The starting design was a 122-residue nanobody against a bacterial protein containing a HicB-like antitoxin domain.

Target sequence: MIDLPYSLVIEATEDPTFFGFYSPELEGFTGVGHSVEDCLYQARWGMREHVELLRGRSLPVPPESPDPVVTLRNESRPSVA

Starting nanobody: QVQLVESGGGMVQPGGSLRLSCAASGFTIGDYSMSWVRRAPGKGPEWVSTINWRGGFTYYADSVKGRFTISRDNAKNTLYLQMNSLKPEDTALYYCARDDSNISYGLLAEHWGQGTQVTVSS

All structures and binding outcomes were computed, and none was measured. Residues are numbered sequentially along each chain, not by an antibody scheme.

In CDR3, binder Asn102, Ser104 and Gly106 formed backbone hydrogen bonds with target Val32, Thr30 and Gly28, while binder Tyr105 and Leu108 lay against the target helix bearing His50 and Leu53. In CDR2, Phe57 covered target Glu11, Thr13 and Phe18 through Gly20, and Tyr59 hydrogen-bonded to target Glu11. Framework residues Pro45 and Trp47 rested on target loops.

## Step 1: F57N/Y59H/I103N/L107V

The F57N/Y59H/I103N/L107V variant was predicted to bind less strongly than the starting design, which remained the working design. It could not be placed reliably on the target. Binder Phe57 and Ile103 had packed against target Phe18 and Phe29, respectively, so polar replacements plausibly cost hydrophobic contact, although no mutation was isolated.

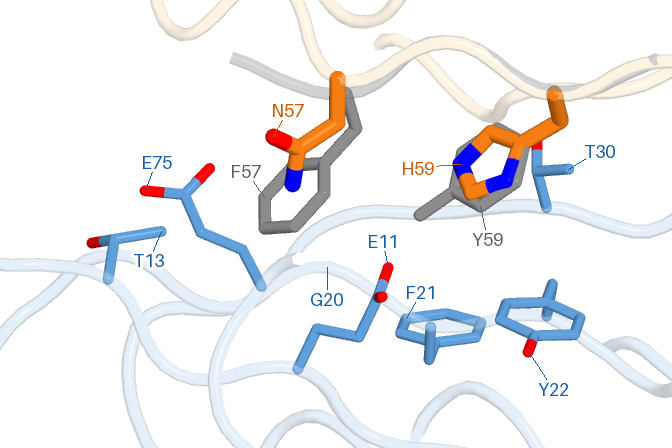
F57N and Y59H overlaid on the earlier pose near target Glu11, Tyr22 and Thr30, with old side chains gray, new ones orange and target residues blue. Here and below, any dashes link polar atoms that lie close in one sampled model; the discussion ignores those that don't recur across predictions.

## Step 2: Y105N

Y105N was judged neutral for predicted binding and was not kept. The tyrosine had touched target Phe29, Gly46, Glu49, His50 and Leu53, whereas asparagine met only His50. A new hydrogen bond to that histidine may have offset the lost packing.

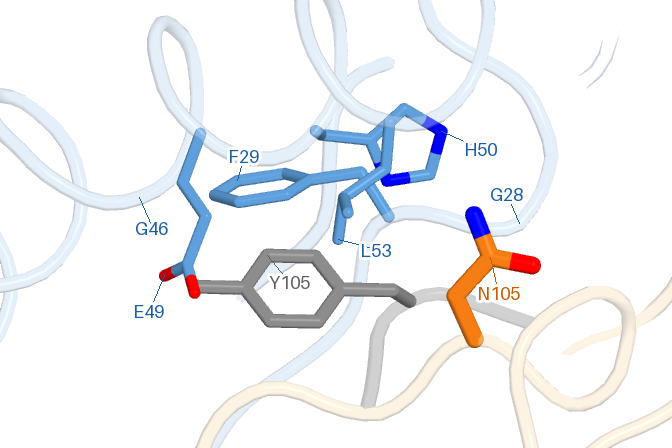
Y105N beside target Phe29, Glu49, His50 and Leu53.

## Step 3: R54H

According to the prediction, R54H made the binder no better or worse at holding the target. Both side chains lay against target Phe18, suggesting that either flat group, guanidinium or imidazole, suited the ring. Binder Arg54 stayed.

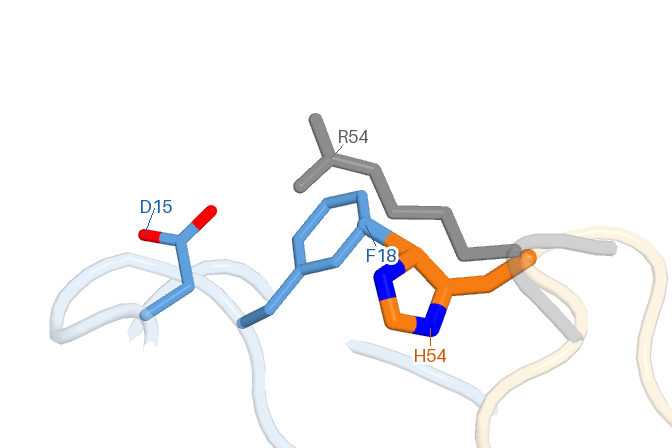
R54H near target Asp15 and Phe18.

## Step 4: Y59R/I103P/S104V/L108D

Following Y59R/I103P/S104V/L108D, predicted binding was enhanced, and this variant became the working design. Binder Arg59 still packed against target Tyr22 and Thr30 but lacked the hydrogen bond to Glu11. The nonpolar ring of binder Pro103 met target Phe21 and Phe29, and Val104 preserved the backbone bond to target Thr30. Binder Asp108 traded some helix packing for a salt bridge with target Arg57, while Asn102 gained hydrogen bonds to target Val32 and Gln42. No single mutation could be credited.

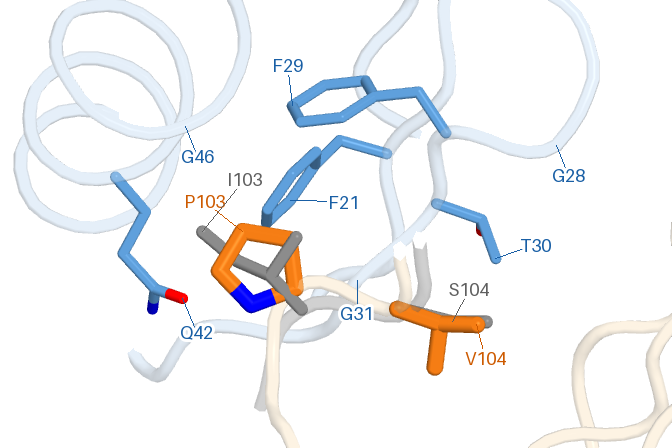
I103P and S104V near target Phe21, Phe29 and Thr30.

## Step 5: N52W/R59A/P103F/V104F

With N52W/R59A/P103F/V104F, the target was expected to be held more weakly, and the set was dropped. Binder Trp52 spread across target Thr30 to Val32, but Ala59 no longer reached target Tyr22, Phe103 lost target Phe21, and Phe104 lost the backbone bond to target Thr30. Adjacent bulky rings may have disturbed the CDR3 pairing, though shortening residue 59 could also have contributed.

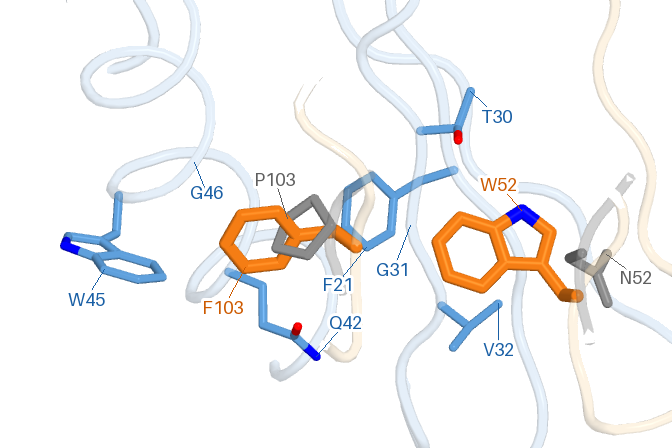
P103F and N52W near target Phe21, Thr30, Val32 and Gly46.

## Step 6: V104S

The V104S variant was predicted to bind about as strongly as the working design, which kept valine. Both residues bonded to target Thr30 through the backbone, an interaction needing no particular side chain. Valine was therefore unlikely to explain the gain in step 4 by itself.

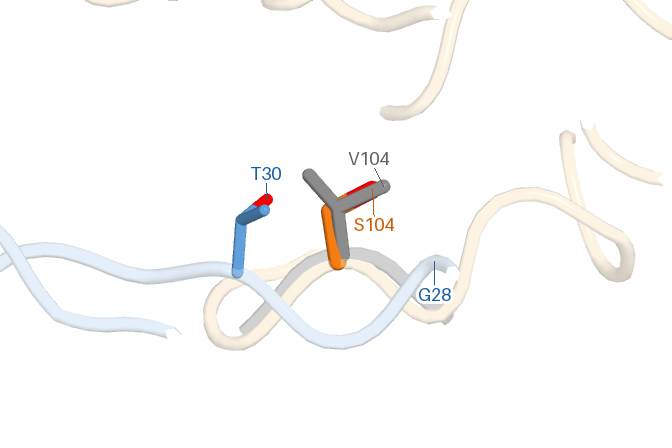
V104S beside target Gly28 and Thr30.

## Step 7: F57S

F57S counted as a large loss for predicted binding and was rejected. No dependable pose emerged. The phenylalanine had covered target Glu11, Thr13, Phe18, Phe19 and Gly20, and a small, polar serine presumably could not bury that surface.

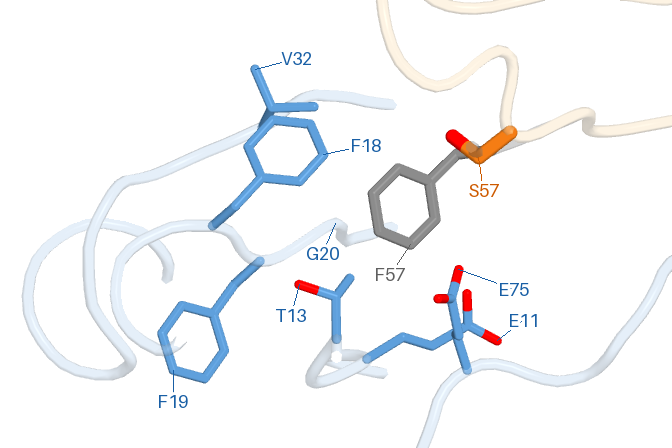
F57S overlaid on the earlier pose near target Glu11, Thr13, Phe18 and Gly20.

## Step 8: D108K

In the prediction, D108K left the binder's hold on the target essentially unchanged, and it was not retained. Aspartate had paired with target Arg57, whereas lysine paired with target Glu49, and both touched target Leu53. Because the helix offered partners of both signs, either charge apparently fitted.

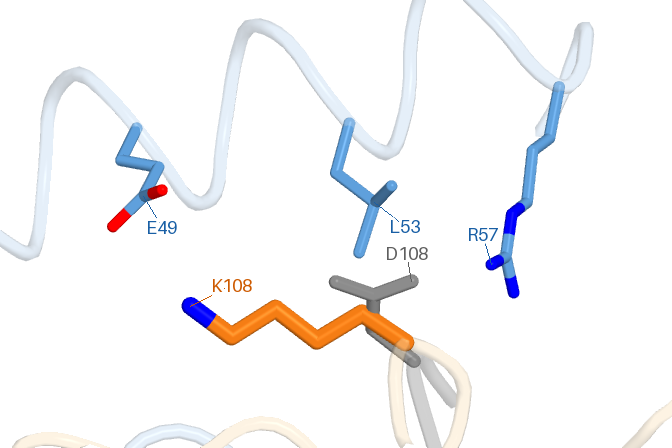
D108K near target Glu49, Leu53 and Arg57.

## Step 9: V104R

After V104R, computed binding was reduced, so valine stayed. The variant's placement was uncertain, leaving the cause unresolved. Since serine and valine both supported the backbone bond to target Thr30, a long, charged side chain may have been hard to accommodate there.

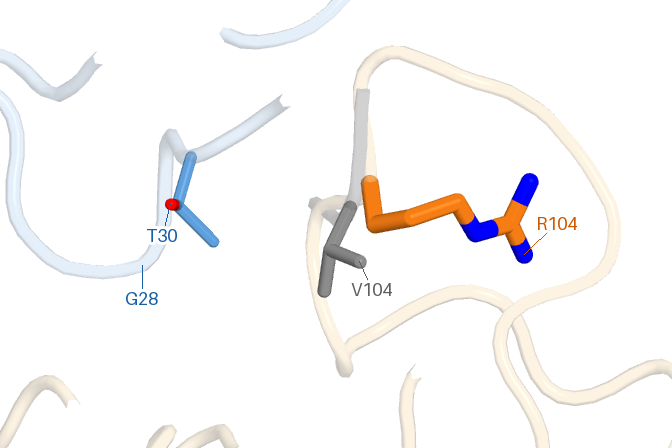
V104R with target Gly28 and Thr30.

## Step 10: N52F

With N52F, the target was expected to be held about equally tightly, and the mutation was set aside. Asparagine had touched target Val32, and the ring also reached Thr30 and Gly31. Lost contacts elsewhere, including those of binder Tyr105 with target Phe29 and Gly46, may have cancelled any benefit.

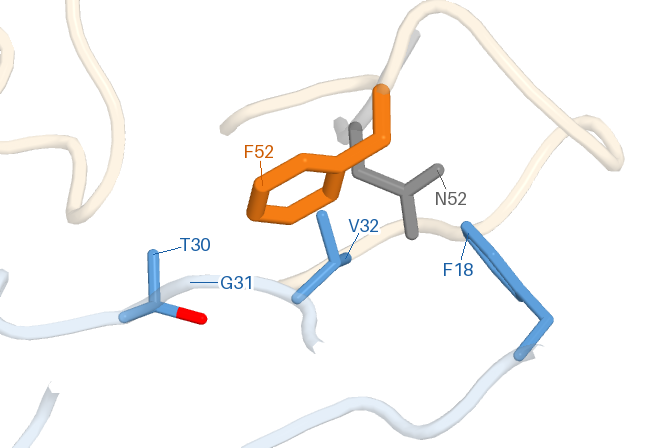
N52F beside target Thr30, Gly31 and Val32.

## Step 11: G56N

The G56N variant was modelled as binding about as strongly as the working design and was not carried forward. Glycine had only grazed target Glu75, while asparagine rested on target Phe18. Binder Arg54 also gained a salt bridge with target Asp15, yet these additions brought no evident advantage.

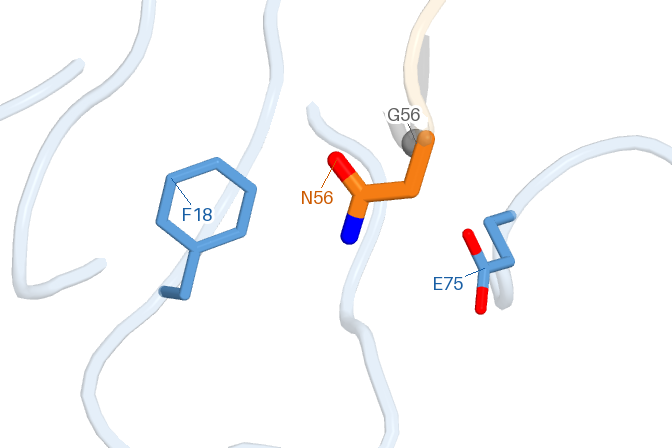
G56N near target Phe18 and Glu75.

## Step 12: F57I/P103L/V104I/L107Y

F57I/P103L/V104I/L107Y was a major setback for predicted binding and was discarded. No trustworthy pose was obtained. The set removed the binder's Phe57 and Pro103 rings and replaced Leu107, whose backbone had bonded to target Arg57. Hydrophobic character alone thus seemed insufficient, but the responsible mutation could not be identified.

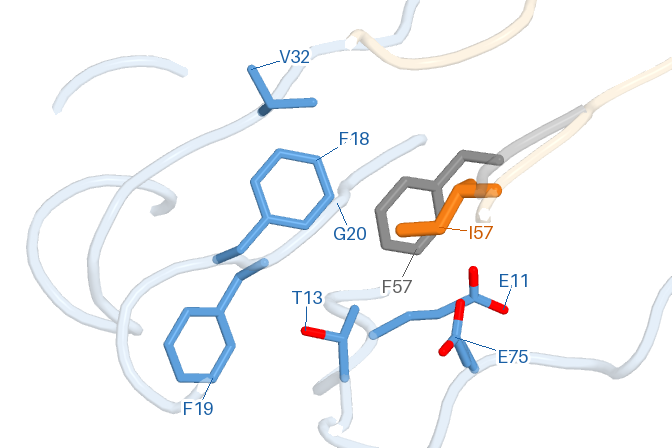
F57I with target Glu11, Thr13, Phe18 and Phe19.

## Step 13: P103N

According to the prediction, P103N made the binder far worse at holding the target, and proline was kept. The variant had no well-defined placement. Proline had sat against target Phe21 and Phe29, where a polar amide would probably be costly to bury, and its removal may also have loosened the loop.

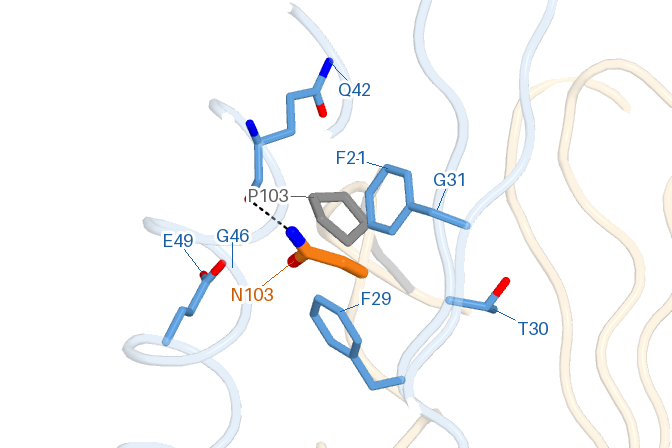
P103N with target Phe21, Phe29 and Gln42.

## Step 14: N52I

Following N52I, predicted binding was greatly enhanced, giving a new working design. Isoleucine packed against target Thr30, whereas asparagine had touched Val32. Binder Arg59 gained a salt bridge with target Glu11 and a hydrogen bond to Thr30, and binder Arg54 paired with target Asp15.

The neutral N52F variant had also shown the Thr30 packing and the Asp15 bridge. The compact, branched isoleucine may therefore have helped by permitting a fit in which binder Arg59 engaged its polar partners.

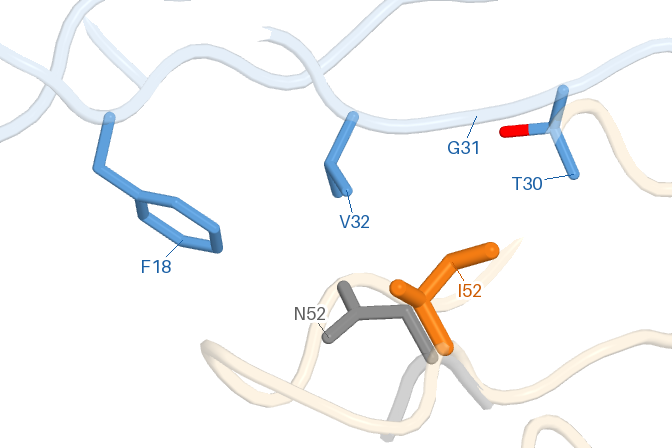
N52I beside target Phe18, Thr30 and Val32.

## Step 15: G106Y

With G106Y, the target was expected to be held more tightly, and the mutation joined the working design. Glycine's backbone bond to target Gly28 gave way to tyrosine packing against Gly28 and His50. Binder Leu107 also gained contact with target Leu53, Leu54 and Leu59. The added burial apparently outweighed the lost bond.

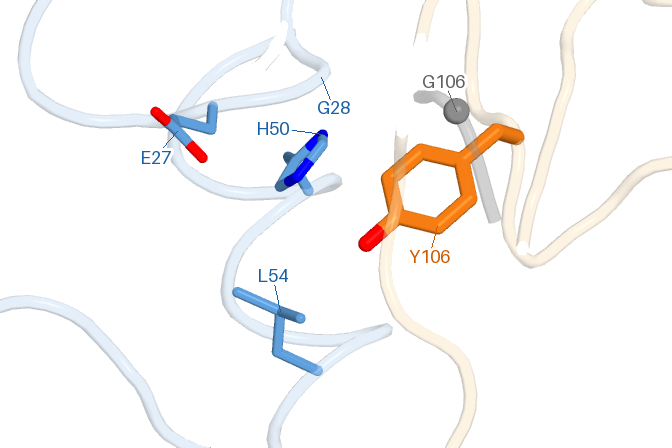
G106Y near target Gly28, His50 and Leu54.

## Step 16: R59Y

The R59Y variant, which restored the starting residue, was predicted to bind less strongly, so arginine stayed. Tyrosine preserved packing against target Tyr22 and Thr30, but replaced the Glu11 salt bridge with a hydrogen bond and lost the bond to Thr30. This suggested that arginine's charge and hydrogen-bond donors mattered in this background.

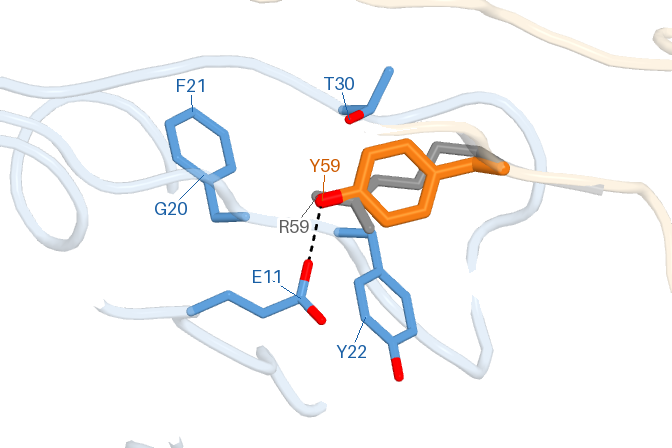
R59Y near target Glu11, Tyr22 and Thr30.

## Step 17: Y106Q

Y106Q amounted to a large loss for predicted binding and was not adopted. Glutamine hydrogen-bonded to the backbone of target Gly28 but did not pack against His50. Binder Tyr105 lost target Gly46 and Leu53 while gaining a hydrogen bond to Glu49, and binder Leu107 lost target Leu54. The new polar bonds apparently could not replace packing along the helix.

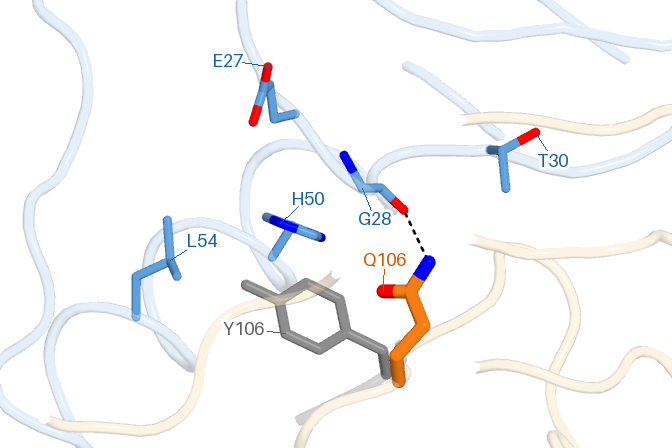
Y106Q near target Gly28, His50 and Leu54.

## The final design

The best design came from step 15 and carried N52I/Y59R/I103P/S104V/G106Y/L108D. It was predicted to bind far better than the start, with a confidently modelled interface.

Final nanobody: QVQLVESGGGMVQPGGSLRLSCAASGFTIGDYSMSWVRRAPGKGPEWVSTIIWRGGFTRYADSVKGRFTISRDNAKNTLYLQMNSLKPEDTALYYCARDDSNPVYYLDAEHWGQGTQVTVSS

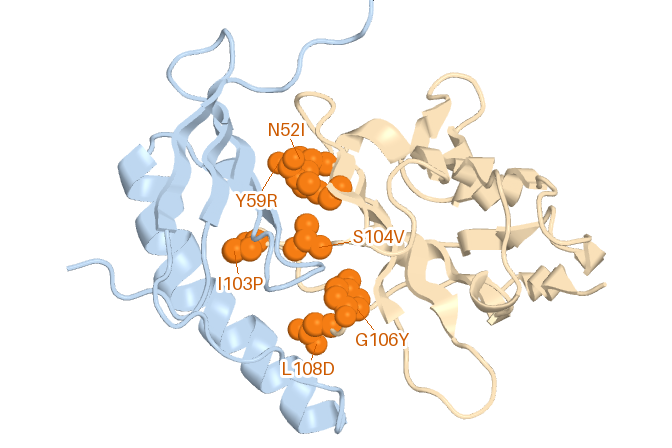
The final complex, with the target pale blue, the binder pale orange and side chains differing from the start as orange spheres.

In CDR2, the predictions favored aromatic Phe57 over the surface around target Phe18, branched Ile52 against target Thr30, and positively charged Arg59 beside target Glu11. In CDR3, they favored compact, nonpolar Pro103 against target Phe21 and Phe29, a small residue at 104 pairing with the target Thr30 backbone, and aromatic Tyr106 against target His50, with Leu107 on the neighboring target leucines.

Binder positions 54, 56, 105 and 108 tolerated the single mutations tried. The predictions argued against small polar residues at binder positions 57 and 103, arginine at 104 and glutamine at 106, and an extra contact alone did not reliably improve computed binding.